# Varying an antibody Fv against an Agrobacterium KTSC domain-containing protein

The starting design is an antibody Fv modelled with both VH and VL against its target, a KTSC domain-containing protein from Agrobacterium. All structures and outcomes here are computed predictions, untested by experiment.

Target: MKQATWHIGNFAITSYGNGLSYAVVNETDGREFFLQGDDASTWRGQYDAADESSDETALPAFLHQSMSDYATA

Starting design: VH: QVQLVQSGAEVKKPGASVKVSCKASGYTFTSTFIHWVRQAPGQGLEWMGYIELNTGEAKYNEKFKGKATMTSDTSASTAYMELSSLRSDDTAVYYCARAIGPGSPALYYWGQGTTVTVSS VL: DIVMTQSPSTLSASVGDRVTITCKASQSIDDYLAWYQQKPGKAPKLLISQADTLESGVPSRFSGSGSGTEFTLTISSLQPDDFATYFCQQDYGSGYTFGQGTKLEIK

Numbering is sequential along each chain, not an antibody scheme. VH CDR-H2 lies against target Trp6 and His7, while CDR-H1 and CDR-H3 reach the target helix bearing Tyr47, Asp51 and Glu52. VL covers the target's N-terminus and Asn18. Each round mutates the template, the best design so far.

## Round 1: VH Ile100Val

VH Ile100, in CDR-H3, only grazes target Asp48. With valine here, the Fv is predicted to bind about as strongly, so the template stays.

Valine finds no steady partner, and some contacts elsewhere fade, including the VH Arg98 salt bridge. Neither aliphatic side chain seems to offer this acidic patch much.

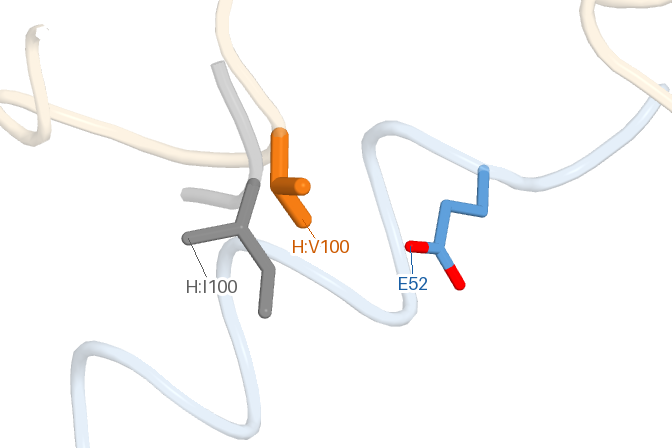
VH Ile100Val near target Glu52, with the old side chain gray, the new one orange and the target blue. Only one of the repeated predictions is pictured each time, with dashes for its possible hydrogen bonds; the text goes by what most predictions agree on, which may be fewer bonds.

## Round 2: VL Tyr92Arg

VL Tyr92, in CDR-L3, rests against target Lys2 and hydrogen-bonds to it. When arginine is introduced, predicted binding weakens.

The variant has no reliable pose, but a positive charge beside lysine is plausibly unfavorable.

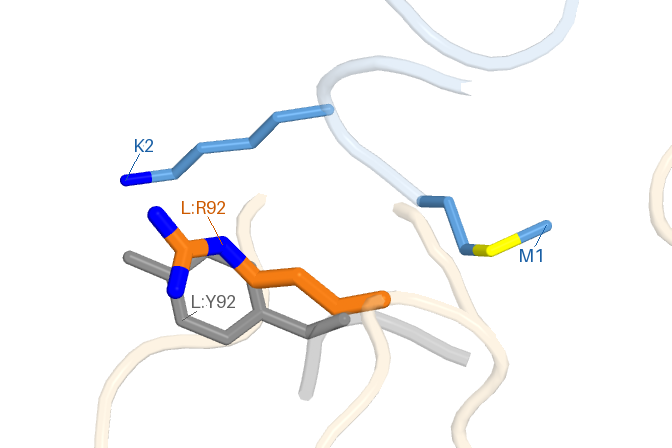
VL Tyr92Arg laid onto the template's pose, with target Met1 and Lys2.

## Round 3: VH Leu53Pro and Asn54Tyr

In CDR-H2, Leu53 has no steady target contact, while Asn54 touches target His7 and hydrogen-bonds to its backbone. Under these mutations, the modelled interface becomes stronger, and both enter the template.

Tyr54 spans target His7 and Gly9 and bonds to the Gly9 backbone. Pro53 remains out of contact. The ring may add surface and the proline may stiffen the loop, but their contributions are not separated.

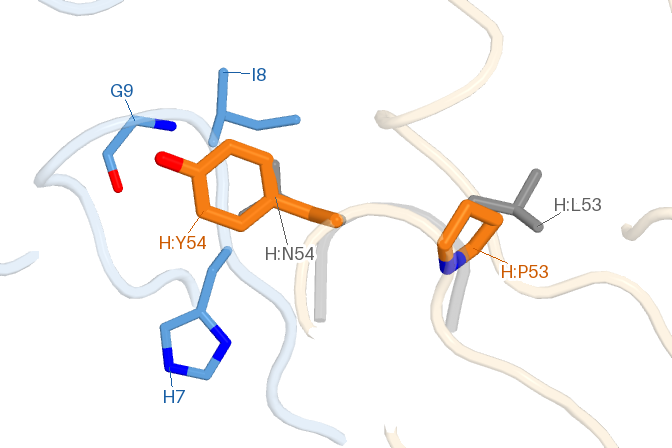
VH Leu53Pro and Asn54Tyr with target His7, Ile8 and Gly9.

## Round 4: VL Tyr32Phe

VL Tyr32, in CDR-L1, lies against target Met1, Lys2, Gly17 and Asn18. The prediction is that phenylalanine weakens binding.

The ring keeps those neighbors, but VL Gln50 loses its hydrogen bond to target Asn18. The hydroxyl may help organize this polar corner.

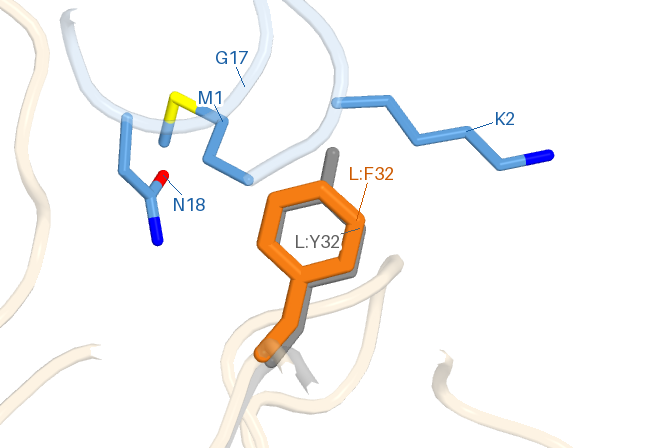
VL Tyr32Phe with target Met1, Lys2, Gly17 and Asn18.

## Round 5: VH Phe29Ser and Glu52Asn

VH Phe29, in CDR-H1, has no steady target partner. VH Glu52, in CDR-H2, touches target Trp6 and hydrogen-bonds to the His7 side chain and backbone. With both mutated, the Fv is expected to bind far less strongly.

No dependable pose emerges. Shorter, neutral asparagine may miss the His7 bonds, and serine may leave CDR-H1 unsupported; either could be responsible.

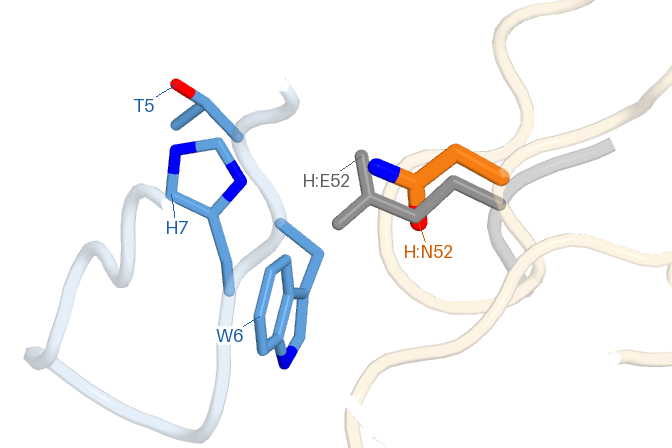
VH Glu52Asn laid onto the template's pose, with target Thr5, Trp6 and His7.

## Round 6: VH Phe33Met and Pro105Ile

VH Phe33, in CDR-H1, meets target Trp6, and Pro105, in CDR-H3, meets target Met1 and Asn18. When both are replaced, predicted binding falls sharply.

The pose is uncertain. Lost aromatic packing, a looser CDR-H3 or both could explain the fall.

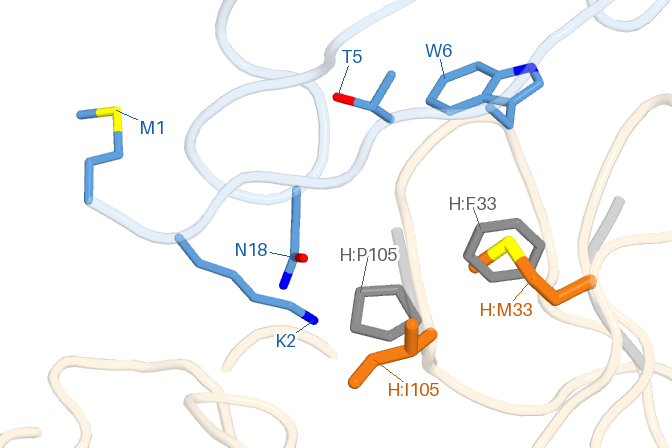
VH Phe33Met and Pro105Ile with target residues including Met1, Trp6 and Asn18.

## Round 7: VL Tyr96Phe

VL Tyr96, in CDR-L3, sits against target Met1. With phenylalanine, the computed interface becomes much stronger, and the mutation joins the template.

Phe96 still touches Met1, while VH Ser31 gains packing with target Asp51, and VH Tyr54 with target Ile8. Removing the hydroxyl may spare the cost of burying a polar group beside methionine.

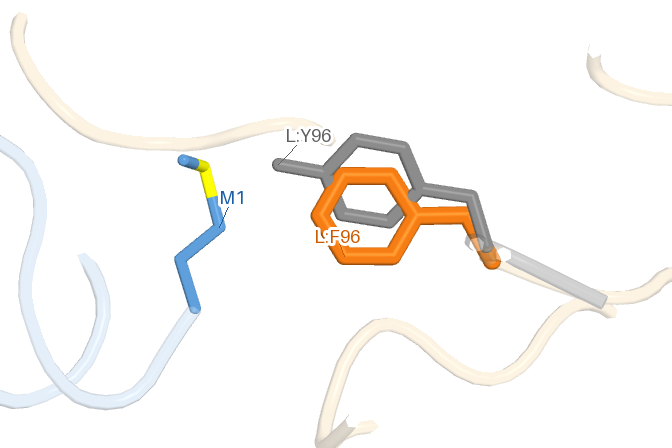
VL Tyr96Phe with target Met1.

## Round 8: VH Pro105Phe

VH Pro105, which touches target Met1 and Asn18, now changes alone. The expectation is that phenylalanine weakens binding.

The ring meets target Lys2 and Ala4 instead. VL gains contacts with Lys2, but the VL Gln50 bond to Asn18 and the packing gained in round 7 disappear. Compact proline probably fits this space better.

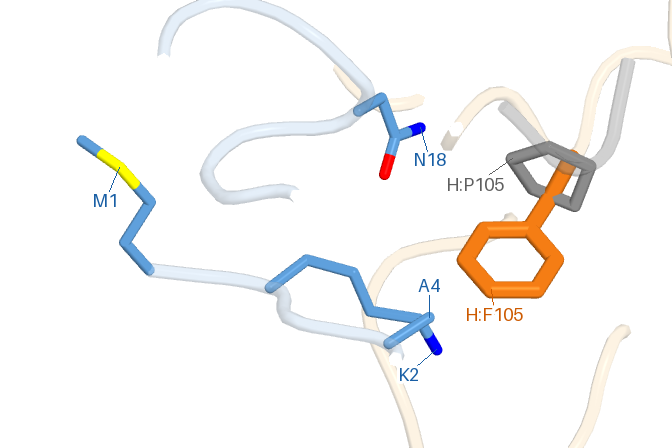
VH Pro105Phe with target Met1, Lys2, Ala4 and Asn18.

## Round 9: VH Tyr54Asn and VL Tyr32Phe

VH Tyr54 covers target His7 through Gly9, and VL Tyr32 touches target Met1, Lys2, Gly17 and Asn18. With both mutated, the Fv is predicted to bind far less strongly.

Asn54 retreats to His7, and Phe32 loses Met1. The drop exceeds that from Tyr32Phe alone, suggesting that Tyr54 matters, although the template has changed since then.

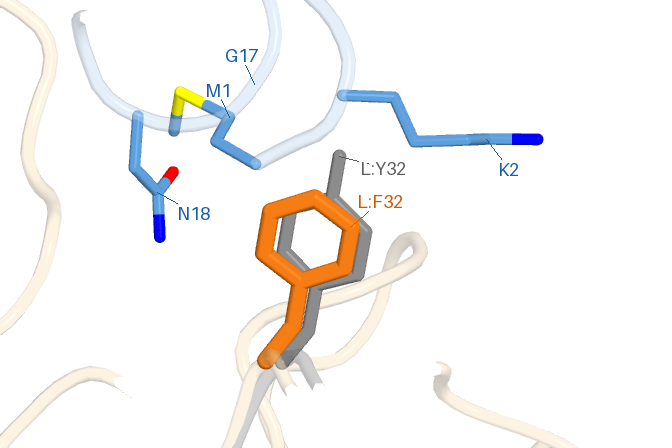
VL Tyr32Phe with target Met1, Lys2, Gly17 and Asn18.

## Round 10: VL Asp91Asn

VL Asp91, in CDR-L3, hydrogen-bonds to target Asn18 and pairs backbone to backbone with Met1. When asparagine is introduced, modelled binding is greatly weakened.

The backbone bond survives, but the Asn18 bond goes, as do VH Ser31 contacts with target Trp6 and Tyr47. The carboxylate is probably the better acceptor and may also complement the positive N-terminus.

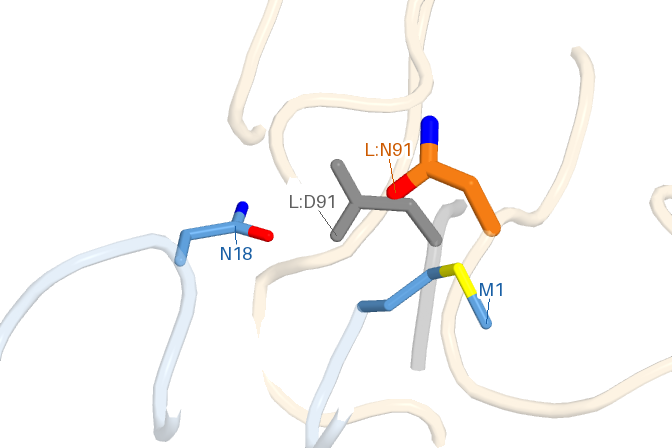
VL Asp91Asn with target Met1 and Asn18.

## Round 11: VH Ile100Arg

VH Ile100 has no lasting target contact in this template. With arginine, the predicted interface becomes stronger, and the mutation is carried forward.

Arg100 forms a salt bridge with target Glu52, and the VH Gly101 backbone gains a bond to target Asp48, though VH Tyr54 leaves Ile8. Arginine apparently supplies the reach and charge that isoleucine and valine lack.

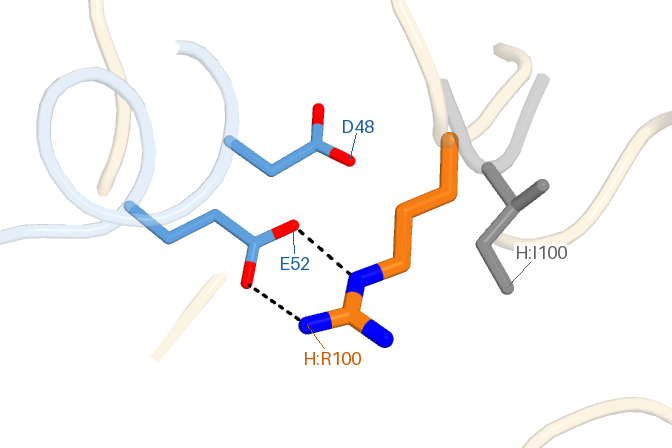
VH Ile100Arg with target Asp48 and Glu52.

## Round 12: VH Tyr54Ala and Pro102Ser

VH Tyr54 touches target His7 and Gly9. VH Pro102, in CDR-H3, nestles among target Trp6, Tyr22, Arg44 and Tyr47. The prediction is that this pair severely weakens binding.

No trustworthy pose results. Both mutations remove nonpolar surface, a likely cause, but neither can be blamed alone.

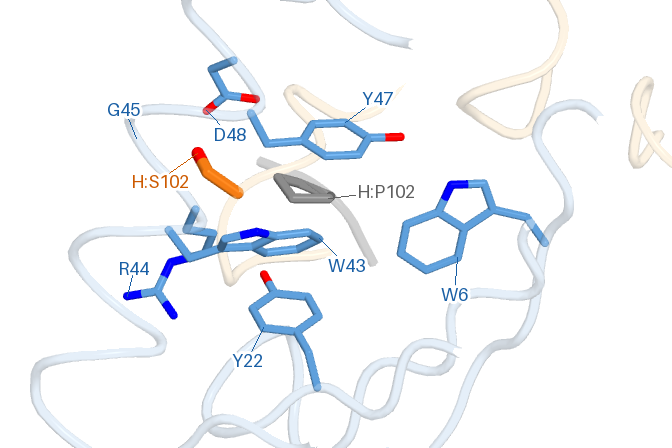
VH Pro102Ser laid onto the template's pose, near target Trp6, Tyr22, Arg44 and Tyr47.

## Round 13: VH Gly101Met

VH Gly101, in CDR-H3, bonds through its backbone to target Asp48. With methionine here, the Fv is expected to bind far less strongly.

Met101 contacts target Trp6, Tyr22, Arg44 and Tyr47, the pocket that Pro102 fills in the template. VH Tyr27 and Thr28 lose contacts with target Asp51. Despite new contacts elsewhere, accommodating the side chain seems to displace the Fv.

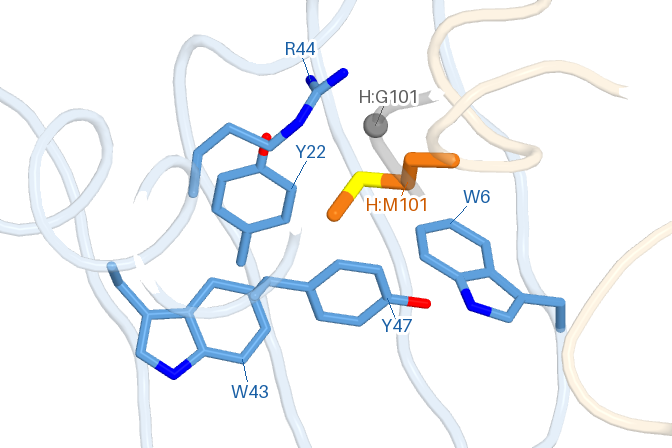
VH Gly101Met near target Trp6, Tyr22, Arg44 and Tyr47, with the old binder laid onto the new pose.

## Round 14: VH Tyr50Arg

VH Tyr50, in CDR-H2, leans on target Met1. When arginine is introduced, predicted binding drops steeply.

Arg50 makes no steady target contact, and VH Ser31 loses its hold on target Trp6 and Tyr47, although VL Tyr32 picks up Met1. A charged group probably suits methionine less than a ring does.

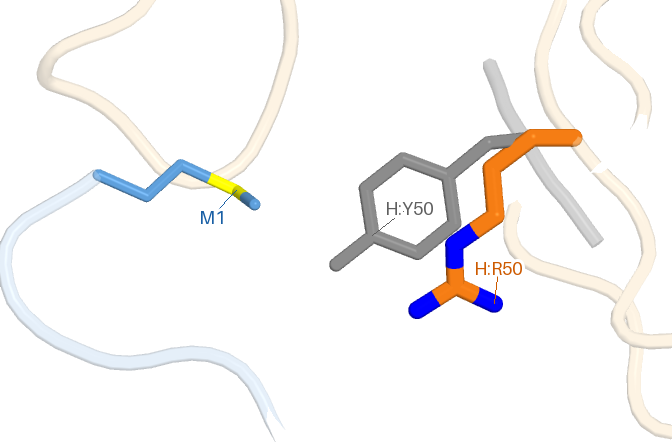
VH Tyr50Arg with target Met1.

## Round 15: VH Gly101Asn

VH Gly101, the backbone partner of target Asp48, now receives a polar side chain. Under this mutation, the modelled interface becomes much weaker.

Asn101 bonds to Asp48 and touches target Arg44 and Tyr47, but VH Thr28 loses target Asp51 and Leu59. As with methionine, local gains accompany CDR-H1 losses, suggesting that the template's pose leaves no room for these side chains.

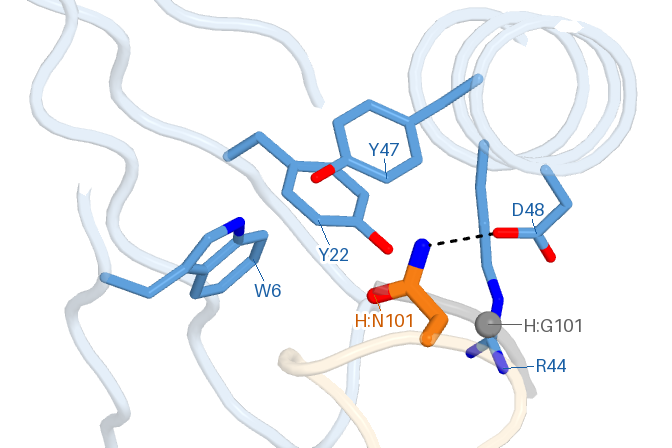
VH Gly101Asn near target Arg44, Tyr47 and Asp48.

## Round 16: VH Gly26Tyr

VH Gly26, in CDR-H1, brushes target Asp51, Glu52 and Ser53. The expectation is that tyrosine leaves binding essentially unchanged, so the template keeps glycine.

Tyr26 only skims target Asp51, Glu52 and Ser54. This edge position seems to tolerate bulk without using it.

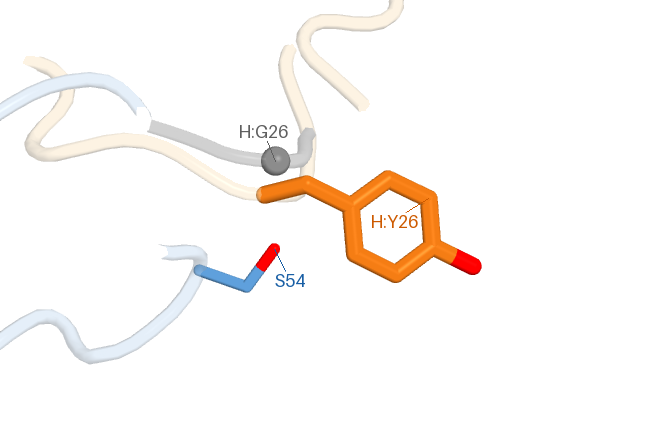
VH Gly26Tyr with target Ser54.

## Round 17: VH Pro102Leu

VH Pro102 sits among target Trp6, Tyr22, Arg44 and Tyr47, its backbone bonded to Tyr22. With leucine here, the Fv is predicted to bind far less strongly.

Leu102 keeps most of these contacts, trading Arg44 for target Trp43, but VH Ser31 loses contacts with target Trp6, Tyr47 and Asp51. Proline's small, rigid ring probably matters beyond its hydrophobicity.

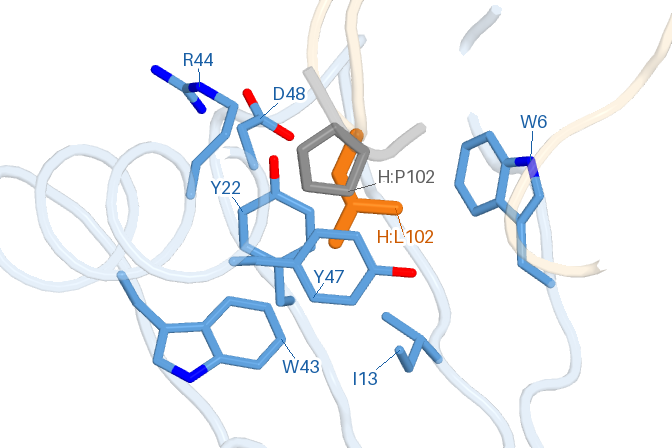
VH Pro102Leu near target Trp6, Tyr22, Trp43, Arg44 and Tyr47.

## Round 18: VH Gly103Gln

VH Gly103, in CDR-H3, lightly touches target Met1, Ala4, Trp6, Ser15 and Asn18. When glutamine is introduced, computed binding is greatly weakened.

Gln103 meets target Asn18 and Gly19, while VH Gly101 and Pro102 lose their backbone bonds to target Asp48 and Tyr22. The added bulk likely unseats the loop tip.

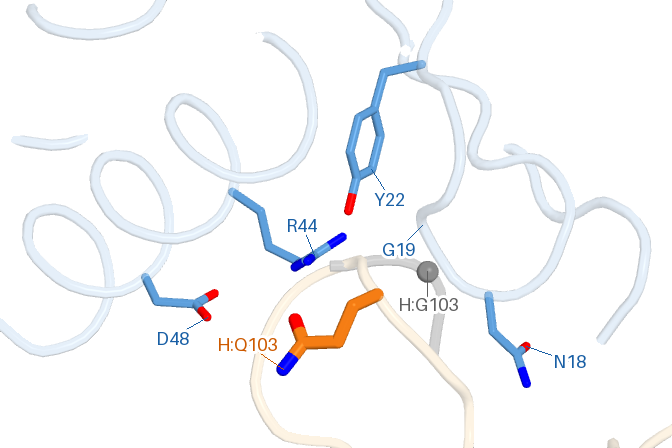
VH Gly103Gln near target Asn18, Gly19, Tyr22 and Asp48, with the old binder laid onto the new pose.

## The final design

The best design is the template from round 11, carrying VH Leu53Pro, Asn54Tyr and Ile100Arg with VL Tyr96Phe. It is predicted to bind far more strongly than the start, in a confidently modelled pose.

Final design: VH: QVQLVQSGAEVKKPGASVKVSCKASGYTFTSTFIHWVRQAPGQGLEWMGYIEPYTGEAKYNEKFKGKATMTSDTSASTAYMELSSLRSDDTAVYYCARARGPGSPALYYWGQGTTVTVSS VL: DIVMTQSPSTLSASVGDRVTITCKASQSIDDYLAWYQQKPGKAPKLLISQADTLESGVPSRFSGSGSGTEFTLTISSLQPDDFATYFCQQDYGSGFTFGQGTKLEIK

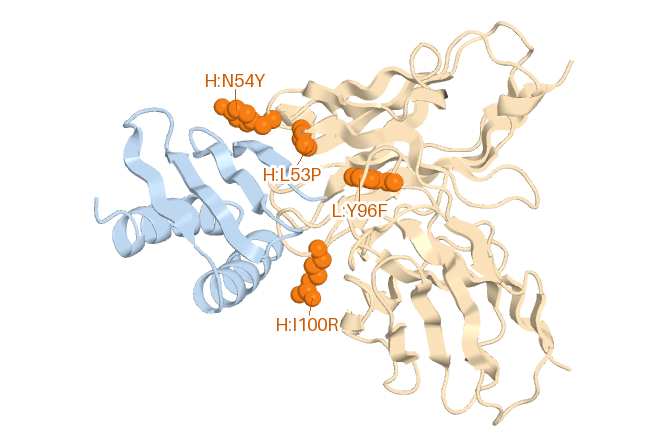
The final complex, with the target pale blue, the binder pale orange and side chains that differ from the start as orange spheres.

## What this target wants from a binder

The predictions favor a compact CDR-H3 tip, with VH Pro102 in the pocket formed by target Trp6, Tyr22, Arg44 and Tyr47, glycine on either side, and proline at VH 105. Along the acidic helix they favor positive charge, pairing VH Arg98 with target Asp51 and VH Arg100 with target Glu52.

Along target Trp6 to Gly9, the favored design presents VH Phe33, Glu52 and Tyr54, though these were varied only in double mutants. Around target Met1, the models prefer the rings of VH Tyr50 and VL Phe96. Near target Asn18, they prefer the hydroxyl of VL Tyr32 and the carboxylate of VL Asp91, so each tyrosine hydroxyl needs judging in its own setting.

The predictions argue against arginine at VH 50 or VL 92, neutralizing VL Asp91, and enlarging VH 101 to 103, where new local contacts come at the expense of others across the interface.